The target is a D-alanyl-D-alanine carboxypeptidase from Flavobacteriales.

Target sequence: MRVCAIIFFFIITTLGHSQYTKEELLGRFDPETHSDFVRIKTEYANHPNHYLRKEVAEAFYKMAQAAQRDGITLTIVSSTRNYARQKTIWENKYHKFAGTPFDRVHRILQYSSMPGTSRHHWGTDFDLNSVDPEYFNTPAGQRVYKWLRENAWKYGFFQPYTSFDDTRSSGYFEEKWHWSYKPLADLFLWAYRLMVSYDDIYGFSGAEIAKSLNVIDNYVLSILPEER

Starting nanobody, numbered sequentially along the chain: QVQLQESGGGLVQAGGSLRLSCAASGTISSNSKMGWYRQAPGKEREFVATIYRGGRTIYADSVKGRFTISRDNAKNTVYLQMNSLKPEDTAVYYCAVIRPPRSRFQDVYYYWGQGTQVTVSS

Here is the predicted structure of the unmutated complex.
Amino acid sequence: MRVCAIIFFFIITTLGHSQYTKEELLGRFDPETHSDFVRIKTEYANHPNHYLRKEVAEAFYKMAQAAQRDGITLTIVSSTRNYARQKTIWENKYHKFAGTPFDRVHRILQYSSMPGTSRHHWGTDFDLNSVDPEYFNTPAGQRVYKWLRENAWKYGFFQPYTSFDDTRSSGYFEEKWHWSYKPLADLFLWAYRLMVSYDDIYGFSGAEIAKSLNVIDNYVLSILPEER
Amino acid sequence: QVQLQESGGGLVQAGGSLRLSCAASGTISSNSKMGWYRQAPGKEREFVATIYRGGRTIYADSVKGRFTISRDNAKNTVYLQMNSLKPEDTAVYYCAVIRPPRSRFQDVYYYWGQGTQVTVSS
Repeated sequence: MRVCAIIFFFIITTLGHSQYTKEELLGRFDPETHSDFVRIKTEYANHPNHYLRKEVAEAFYKMAQAAQRDGITLTIVSSTRNYARQKTIWENKYHKFAGTPFDRVHRILQYSSMPGTSRHHWGTDFDLNSVDPEYFNTPAGQRVYKWLRENAWKYGFFQPYTSFDDTRSSGYFEEKWHWSYKPLADLFLWAYRLMVSYDDIYGFSGAEIAKSLNVIDNYVLSILPEER
Repeated sequence: QVQLQESGGGLVQAGGSLRLSCAASGTISSNSKMGWYRQAPGKEREFVATIYRGGRTIYADSVKGRFTISRDNAKNTVYLQMNSLKPEDTAVYYCAVIRPPRSRFQDVYYYWGQGTQVTVSS
């Protein structure tokens, strides 16, 4: 507890405000112009406009190269999304669905984030190969997921949205495609817990529902429990 | 293949209580949720409550504090305790098992029960 708090505070003060500011936690920046981000090499991505934090990109390249030696191709299909991009996605879904604001928001939250509440804002998380769950039911997708489960930890990556059980009790449905760089993502998660409140969740359709659905606790913070 | 059977509906005076049960047959995966929805005549089906396998619950604002969802994982059964019933709670209540979509172009997948009528007289 005390050691983690000291390390967290030291990291925030030594890296400057841009990495752990409330604005960065909420995705209110442009990854293309941010000095801590790099464009992902096109050989590892489905299109040229993917960005991740430098350390995350380097770890991913090592993992992808190891996977390729084992006959597994890892392709980034989604990466850093800023607030504006997530808001566009959210508004399109919100206006597509009928029902009360509560019904719409609850329906969308099962597998898509409110603006300002996505791990994709942090530059530590990406989606691999396909965001279509059916891919992971094919023999090829099963081989990819098996490889990731067995090997991703060697490169610092973990799956935050596992199947529901006693270890993850709420939040989004399982996302076999979603992988996260634990050394940085854990620090962003702890900063989020300390610095973000429901007063920071506004400016989009259905934002008023966030508190009644306990979005921070049930979606942002509800991931696979940390090992000690 | 999941089949769902609701029971416990009926006629009750305003302020009264009812307890709904929903028994599920077949295998329910760990990546699924169970919940209750309702549909009044001429209205769209609306969310009432859901419960995760681990016991966390979510309620619609209109029923929060009056309704309690619970589940018995060993029996694959979910319950809805409805207290302080109001005439506007009158609807057909549907049990659901909610699963992730098989394709990102589809919505979440629902297995629905047949429904049970709840009528709250004023």

All structures here were modeled, so every effect on binding is a prediction rather than a measurement.

With N31G+S32R in CDR1, the binder was predicted to bind the target less readily than the starting design. Binder N31 had rested against target E174 and hydrogen-bonded to its backbone, while S32 only grazed target F164. The mutant had no reliable pose. A looser backbone at 31 or a bulky arginine at 32 may have unsettled the loop, and the starting design remained the current lead.

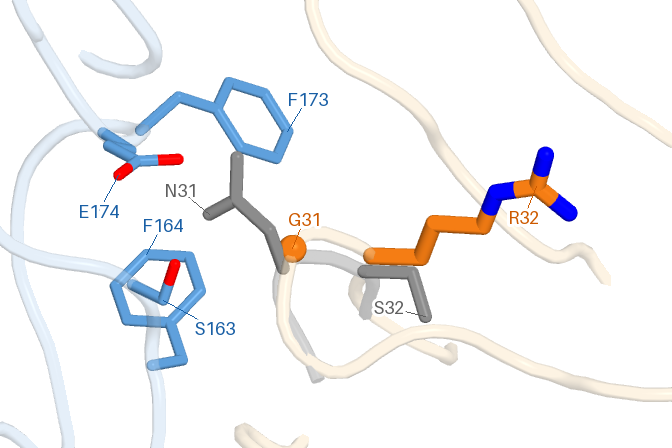
N31G+S32R near target F164, F173 and E174, with old side chains in gray, new ones in orange and target residues in blue. Only one of the repeated predictions is pictured each time, with dashes for its possible hydrogen bonds; the text follows the consensus of the predictions, so the two can differ.

In the P100N+R102P variant, predicted recognition of the target was poorer, and neither mutation was kept. In CDR3, P100 had lain against the ring of target F173, and R102 had shared a backbone hydrogen bond with target E134. The model could not place the mutant with confidence. Proline restricts backbone rotation, so removing one and adding another may have reshaped the loop.

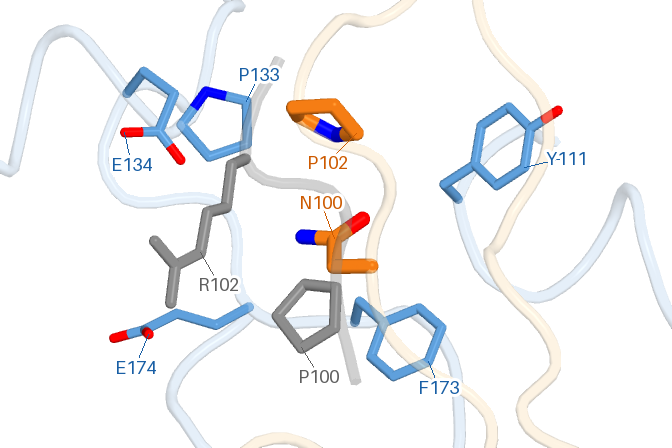
P100N+R102P with target Y111, P133, E134 and F173.

N31D+I98L probably left the binder holding the target about as tightly, by prediction, and the current lead stayed. The pose shifted, however. Binder D31 lacked the hydrogen bond to target E174, and CDR3 residue 98 moved from target F173 to the helical residues H106 and Q110. In the framework, Y37 took over from F47 against target F102 and H106. Gains and losses appeared to cancel.

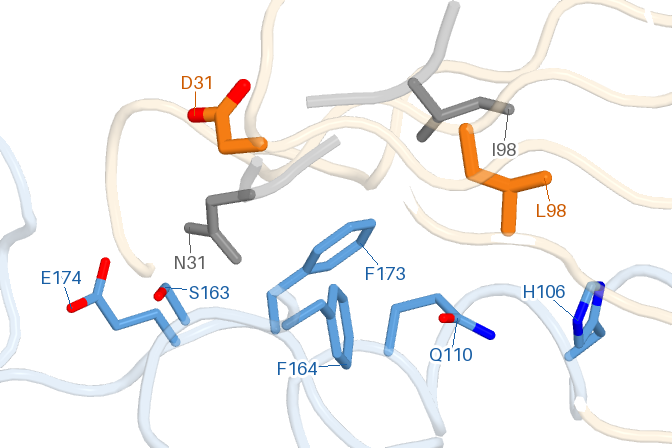
N31D+I98L with target H106, Q110, F173 and E174.

Due to R56K+Q106R, the modeled interaction was reinforced, and this mutant became the current lead. In CDR2, K56 preserved the arginine's packing on target S169 and S170 and added a hydrogen bond to target N218, whose amide can accept one from lysine. In CDR3, Q106 had made no lasting contact, and R106 just brushed target Y111. Binder R102 lost its backbone bond to target E134. The new bond at 56 was a plausible source of the gain, although the mutations were not tested apart.

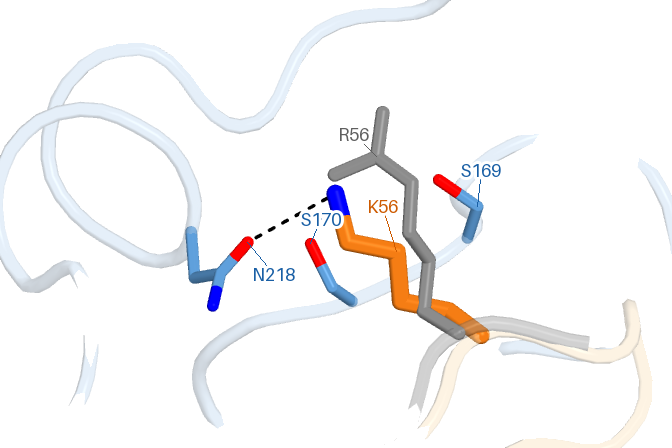
R56K with target S169, S170 and N218.

The N31R+R99D+R104Y mutant was expected to bind far less avidly than the current lead and was discarded. Binder N31 had bonded to the backbone of target E174, while in CDR3 R99 had skimmed target F173 and R104 had packed on target V131. No dependable pose emerged. Trading two CDR3 arginines for an acid and an aromatic may have suited the acidic surroundings of target D132 and E134 poorly, but no single cause could be identified.

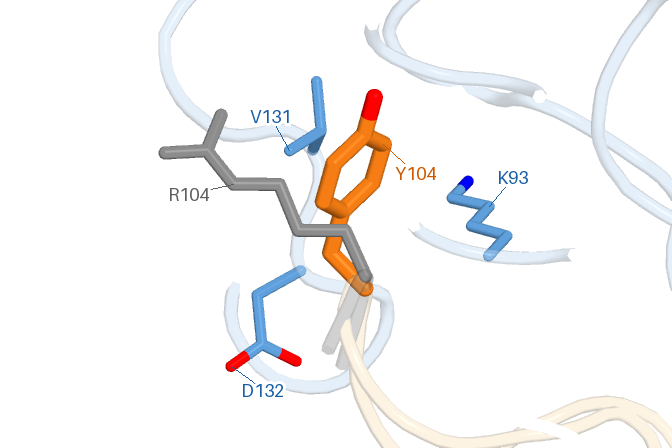
R104Y with target K93, V131 and D132.

Carrying R99A+R102S, the binder was predicted to bind much less readily, so the current lead stood. These CDR3 arginines had made only glancing contacts, R99 with target F173 and R102 with target P133 and E134. The mutant could not be positioned reliably, and such light contacts did not explain so large a loss.

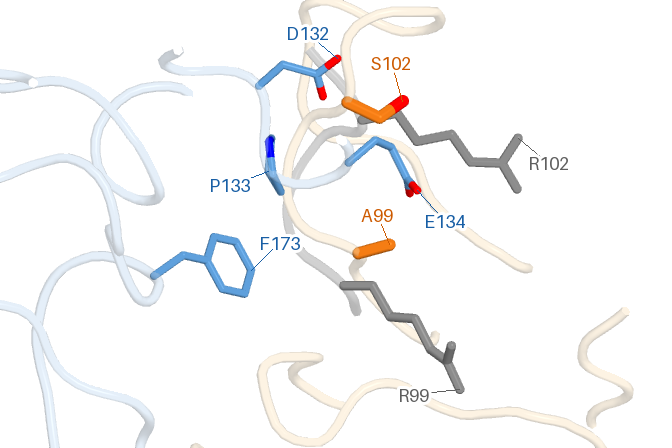
R99A+R102S with target D132, P133, E134 and F173.

In the P101N+D107N+Y110F variant, modeled recognition was far poorer, and the mutations were dropped. All three lay in CDR3. P101 had packed on target Y111, D107 had lain against target F97 and formed a salt bridge with target R107, and Y110 had lightly touched target R107 and Q110. The resulting pose was uncertain. Asparagine is similar in shape to aspartate but uncharged, so losing the salt bridge was one reasonable suspect.

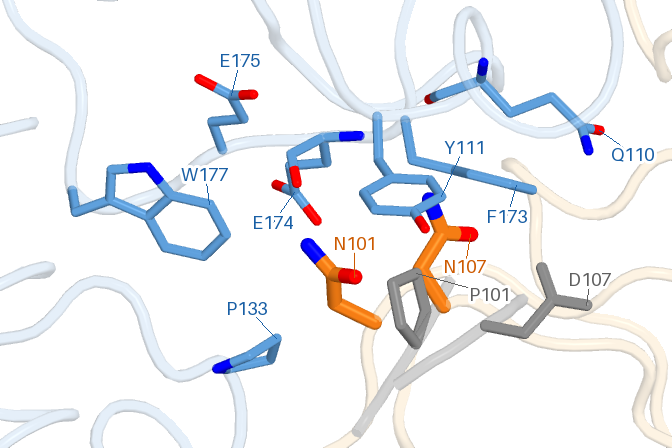
P101N+D107N, laid onto the earlier design's pose, with target Q110, Y111, P133 and F173.

P100Y+P101L probably left the binder gripping the target far less tightly, according to the model, and was rejected. The two CDR3 prolines had packed on target F173 and Y111, respectively, and their replacements yielded no trustworthy pose. Tyrosine and leucine can both pack well on aromatic rings, so the difficulty may have been their bulk or a change in the loop's shape.

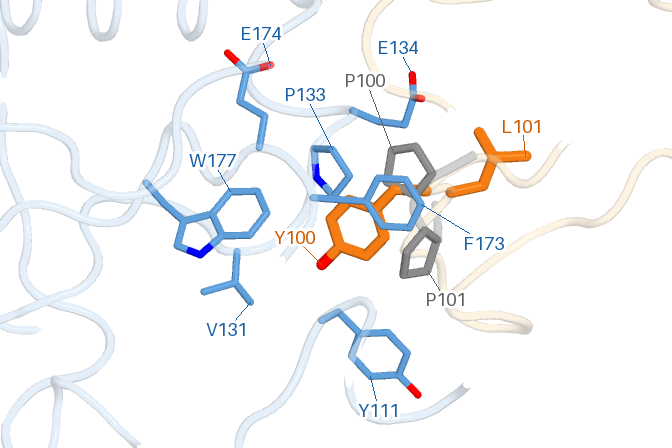
P100Y+P101L with target Y111, P133, F173 and W177.

Due to K33S+P100R, the predicted interaction was severely undermined, and the current lead was retained. In CDR1, K33 had hydrogen-bonded to target Q110 and packed on Q110, F164 and F173, while binder P100 also met target F173. The mutant found no convincing pose. Serine was probably too short to cover this surface, and arginine a poor substitute for a compact ring. Every mutant lacking P100 had fared badly, though each carried a second mutation.

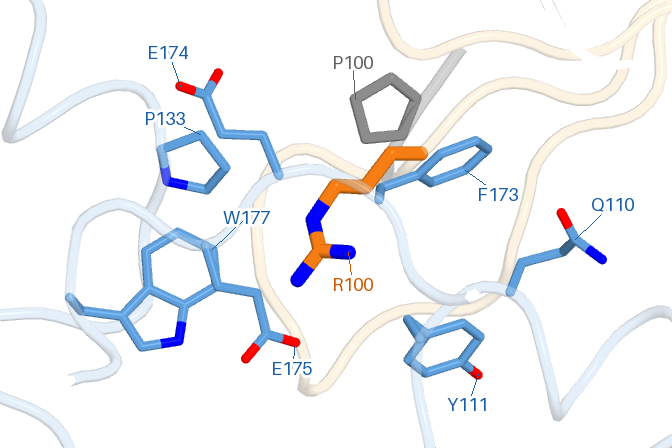
P100R with target Q110, Y111, F173 and E174.

The Y52E+S103G mutant was expected to bind less avidly than the current lead and was set aside. In CDR2, Y52 had packed on target F164, S169 and S170 and hydrogen-bonded to the backbone of G171. E52 kept only the contacts with target F164 and S169. CDR3 position 103 stayed marginal, near target P133. The pose shifted, and binder N31 lost its bond to target E174, although K33 picked up the bond to target G171. The loss may have reflected this rearrangement as much as the missing ring.

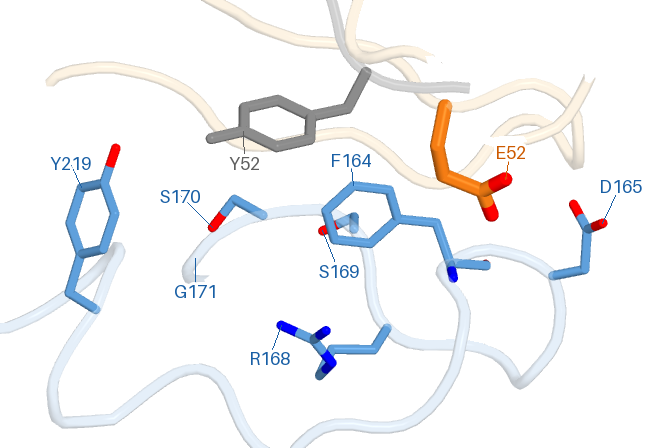
Y52E with target F164, S169, S170 and G171.

With Y52D+Y110S, the binder was predicted to bind about as before, which left the current lead in place. Binder D52 packed on target R168 and S169, and S110 gave up the tyrosine's faint contacts. In the shifted pose, binder N31 bonded to the backbone of target F164 instead of E174, and K33 to that of G171. Tyrosine at 52 was therefore not indispensable. The nearby positive charge of target R168 may have helped accommodate aspartate, though no salt bridge was seen.

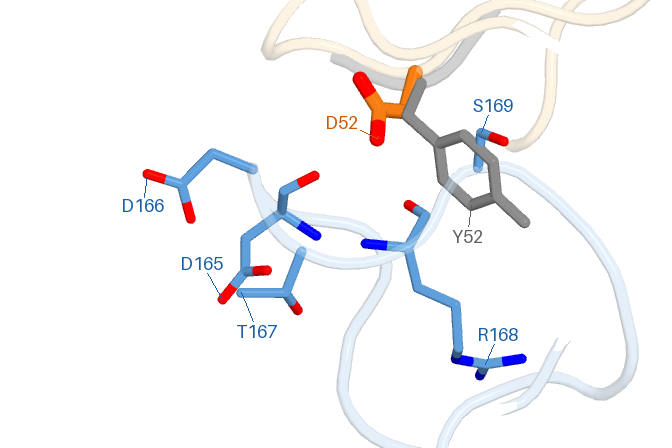
Y52D, with the old binder laid onto the new pose, beside target D165, R168 and S169.

In the D107S+Y110I variant, computed recognition was poorer, and it was not carried forward. Binder S107 made a hydrogen bond to target R107 in place of the salt bridge and no longer packed on target F97. Binder I110 packed on target H106 and R107, gaining contact relative to tyrosine, and the pose shifted. As with D107N, removing the charge opposite the target's arginine accompanied a loss, which suggested that an acid suited this position.

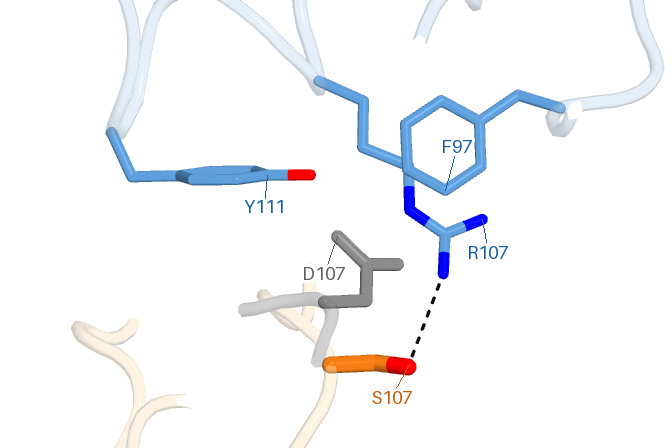
D107S with target F97, R107 and Y111.

S30N+K33L+P101K probably left the binder holding the target far more tightly, as modeled, and this mutant became the current lead. CDR1 residue 30 went from grazing target F164 to packing on D165. L33 kept only target F173 among the lysine's partners, and a nonpolar side chain plausibly suited that ring without the cost of burying a charge. K101 left target Y111 and just reached P133. Around it, binder P100 packed on target Y111, R102 formed a salt bridge with target E134, and the S103 backbone bonded to target D132. CDR3 seemed to have settled differently, but the credit belonged to the three mutations together.

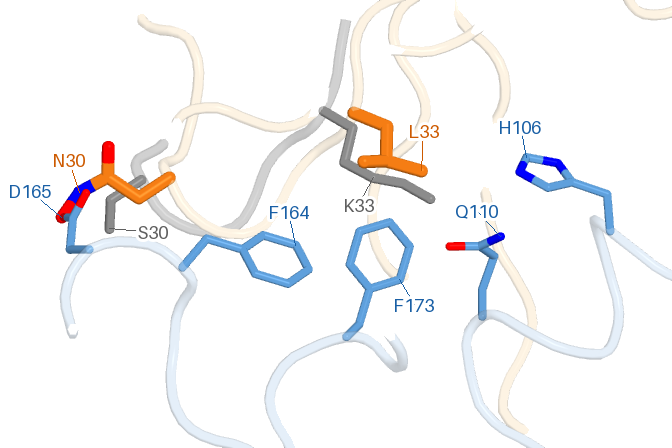
S30N+K33L with target Q110, F164, D165 and F173.

Due to L33F+V108I, the computed interaction was greatly undermined, and both mutations were discarded. Each enlarged a side chain touching target F173. F33 also reached target H106 and Q110, while CDR3 residue 108 kept target Q110 and F173 and added R107. Elsewhere, hydrogen bonds were lost between binder F47 and target D103, binder Y52 and target G171, and binder S103 and target D132. The extra bulk may have wedged the surfaces apart, so that more local packing gave a poorer overall fit.

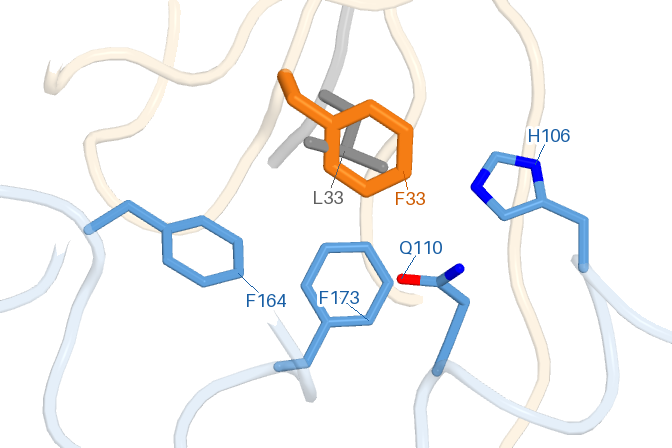
L33F with target H106, Q110, F164 and F173.

The G54A+R99A mutant was expected to bind more avidly than the current lead and replaced it. In CDR2, G54 had lacked a steady partner, whereas the methyl group of A54 packed on target S169, perhaps filling a small gap. A99 skimmed target F173 as the arginine had. The gain came despite binder I98 leaving target F173 and binder S103 losing its bond to target D132. R99A had been part of a large loss earlier, so its effect evidently depended on the other residues present.

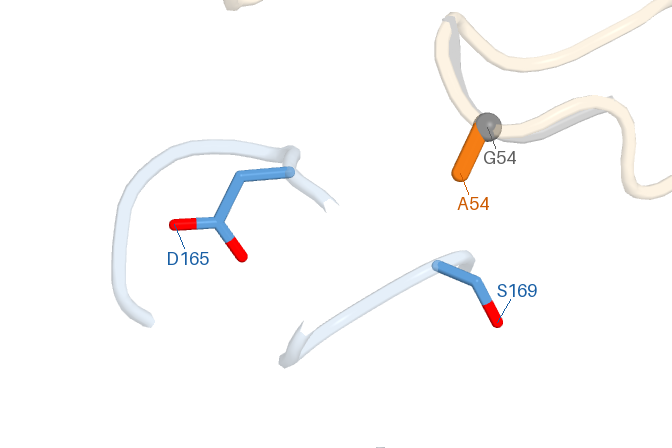
G54A with target D165 and S169.

Carrying R102S+Y109T in CDR3, the binder was predicted to bind more readily, and this mutant became the current lead. S102 gave up the salt bridge with target E134 but still packed against it and hydrogen-bonded to target D132, while the backbone bond from binder S103 to D132 returned. Position 109 had no steady contact before or after. A short hydroxyl side chain may have let the loop sit closer to the aspartate. R99A and R102S, so damaging together in an earlier background, now coexisted in an improved design.

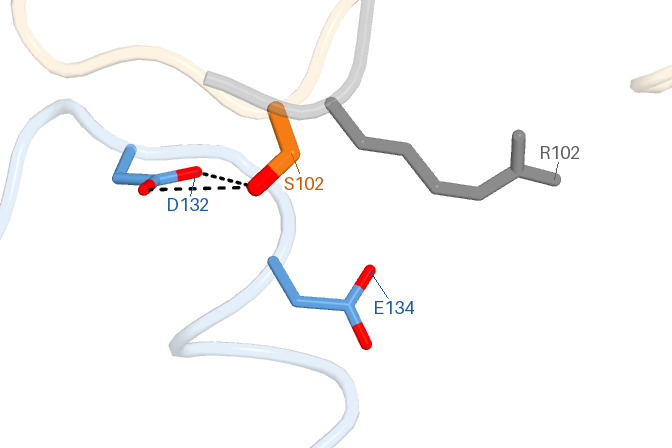
R102S with target D132 and E134.

The best design overall carried S30N+K33L+G54A+R56K+R99A+P101K+R102S+Q106R+Y109T. It had a confidently modeled interface and was predicted to bind far better than the starting nanobody.

Final sequence: QVQLQESGGGLVQAGGSLRLSCAASGTISNNSLMGWYRQAPGKEREFVATIYRAGKTIYADSVKGRFTISRDNAKNTVYLQMNSLKPEDTAVYYCAVIAPKSSRFRDVTYYWGQGTQVTVSS

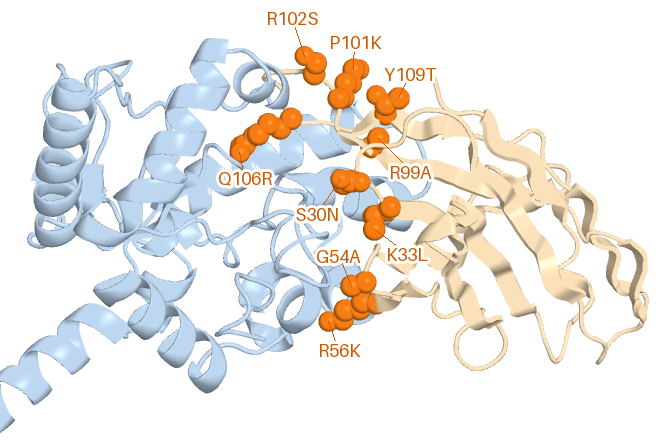
The whole final complex, with the target in pale blue, the binder in pale orange and side chains that differ from the start as orange spheres.

The predictions favored modestly sized nonpolar side chains around target F173, supplied by binder L33, P100 and V108. Along the target loop from F164 to G171, they favored a small amide at 30 bonding to D165, tyrosine at 52 (with aspartate tolerated in another pose), alanine at 54, and lysine at 56 reaching on to target N218. Framework F47 covered target F102 and H106.

In CDR3, the preferred design had a short hydrogen-bond donor at 102 facing target D132, an aromatic at 105 against target K93, K96 and F97, and an acid at 107 opposite target R107. Binder R106, marginal when introduced, ended up packed on target Y111, V131 and W177 and salt-bridged to D127, despite the like charges of target R81 and K93 nearby.

The changes to avoid, on these predictions, were replacing binder P100, neutralizing D107, shrinking position 33 to serine, and enlarging 33 and 108 together. Each was seen only in combination with other mutations, so these preferences were inferences that could change with the surrounding sequence.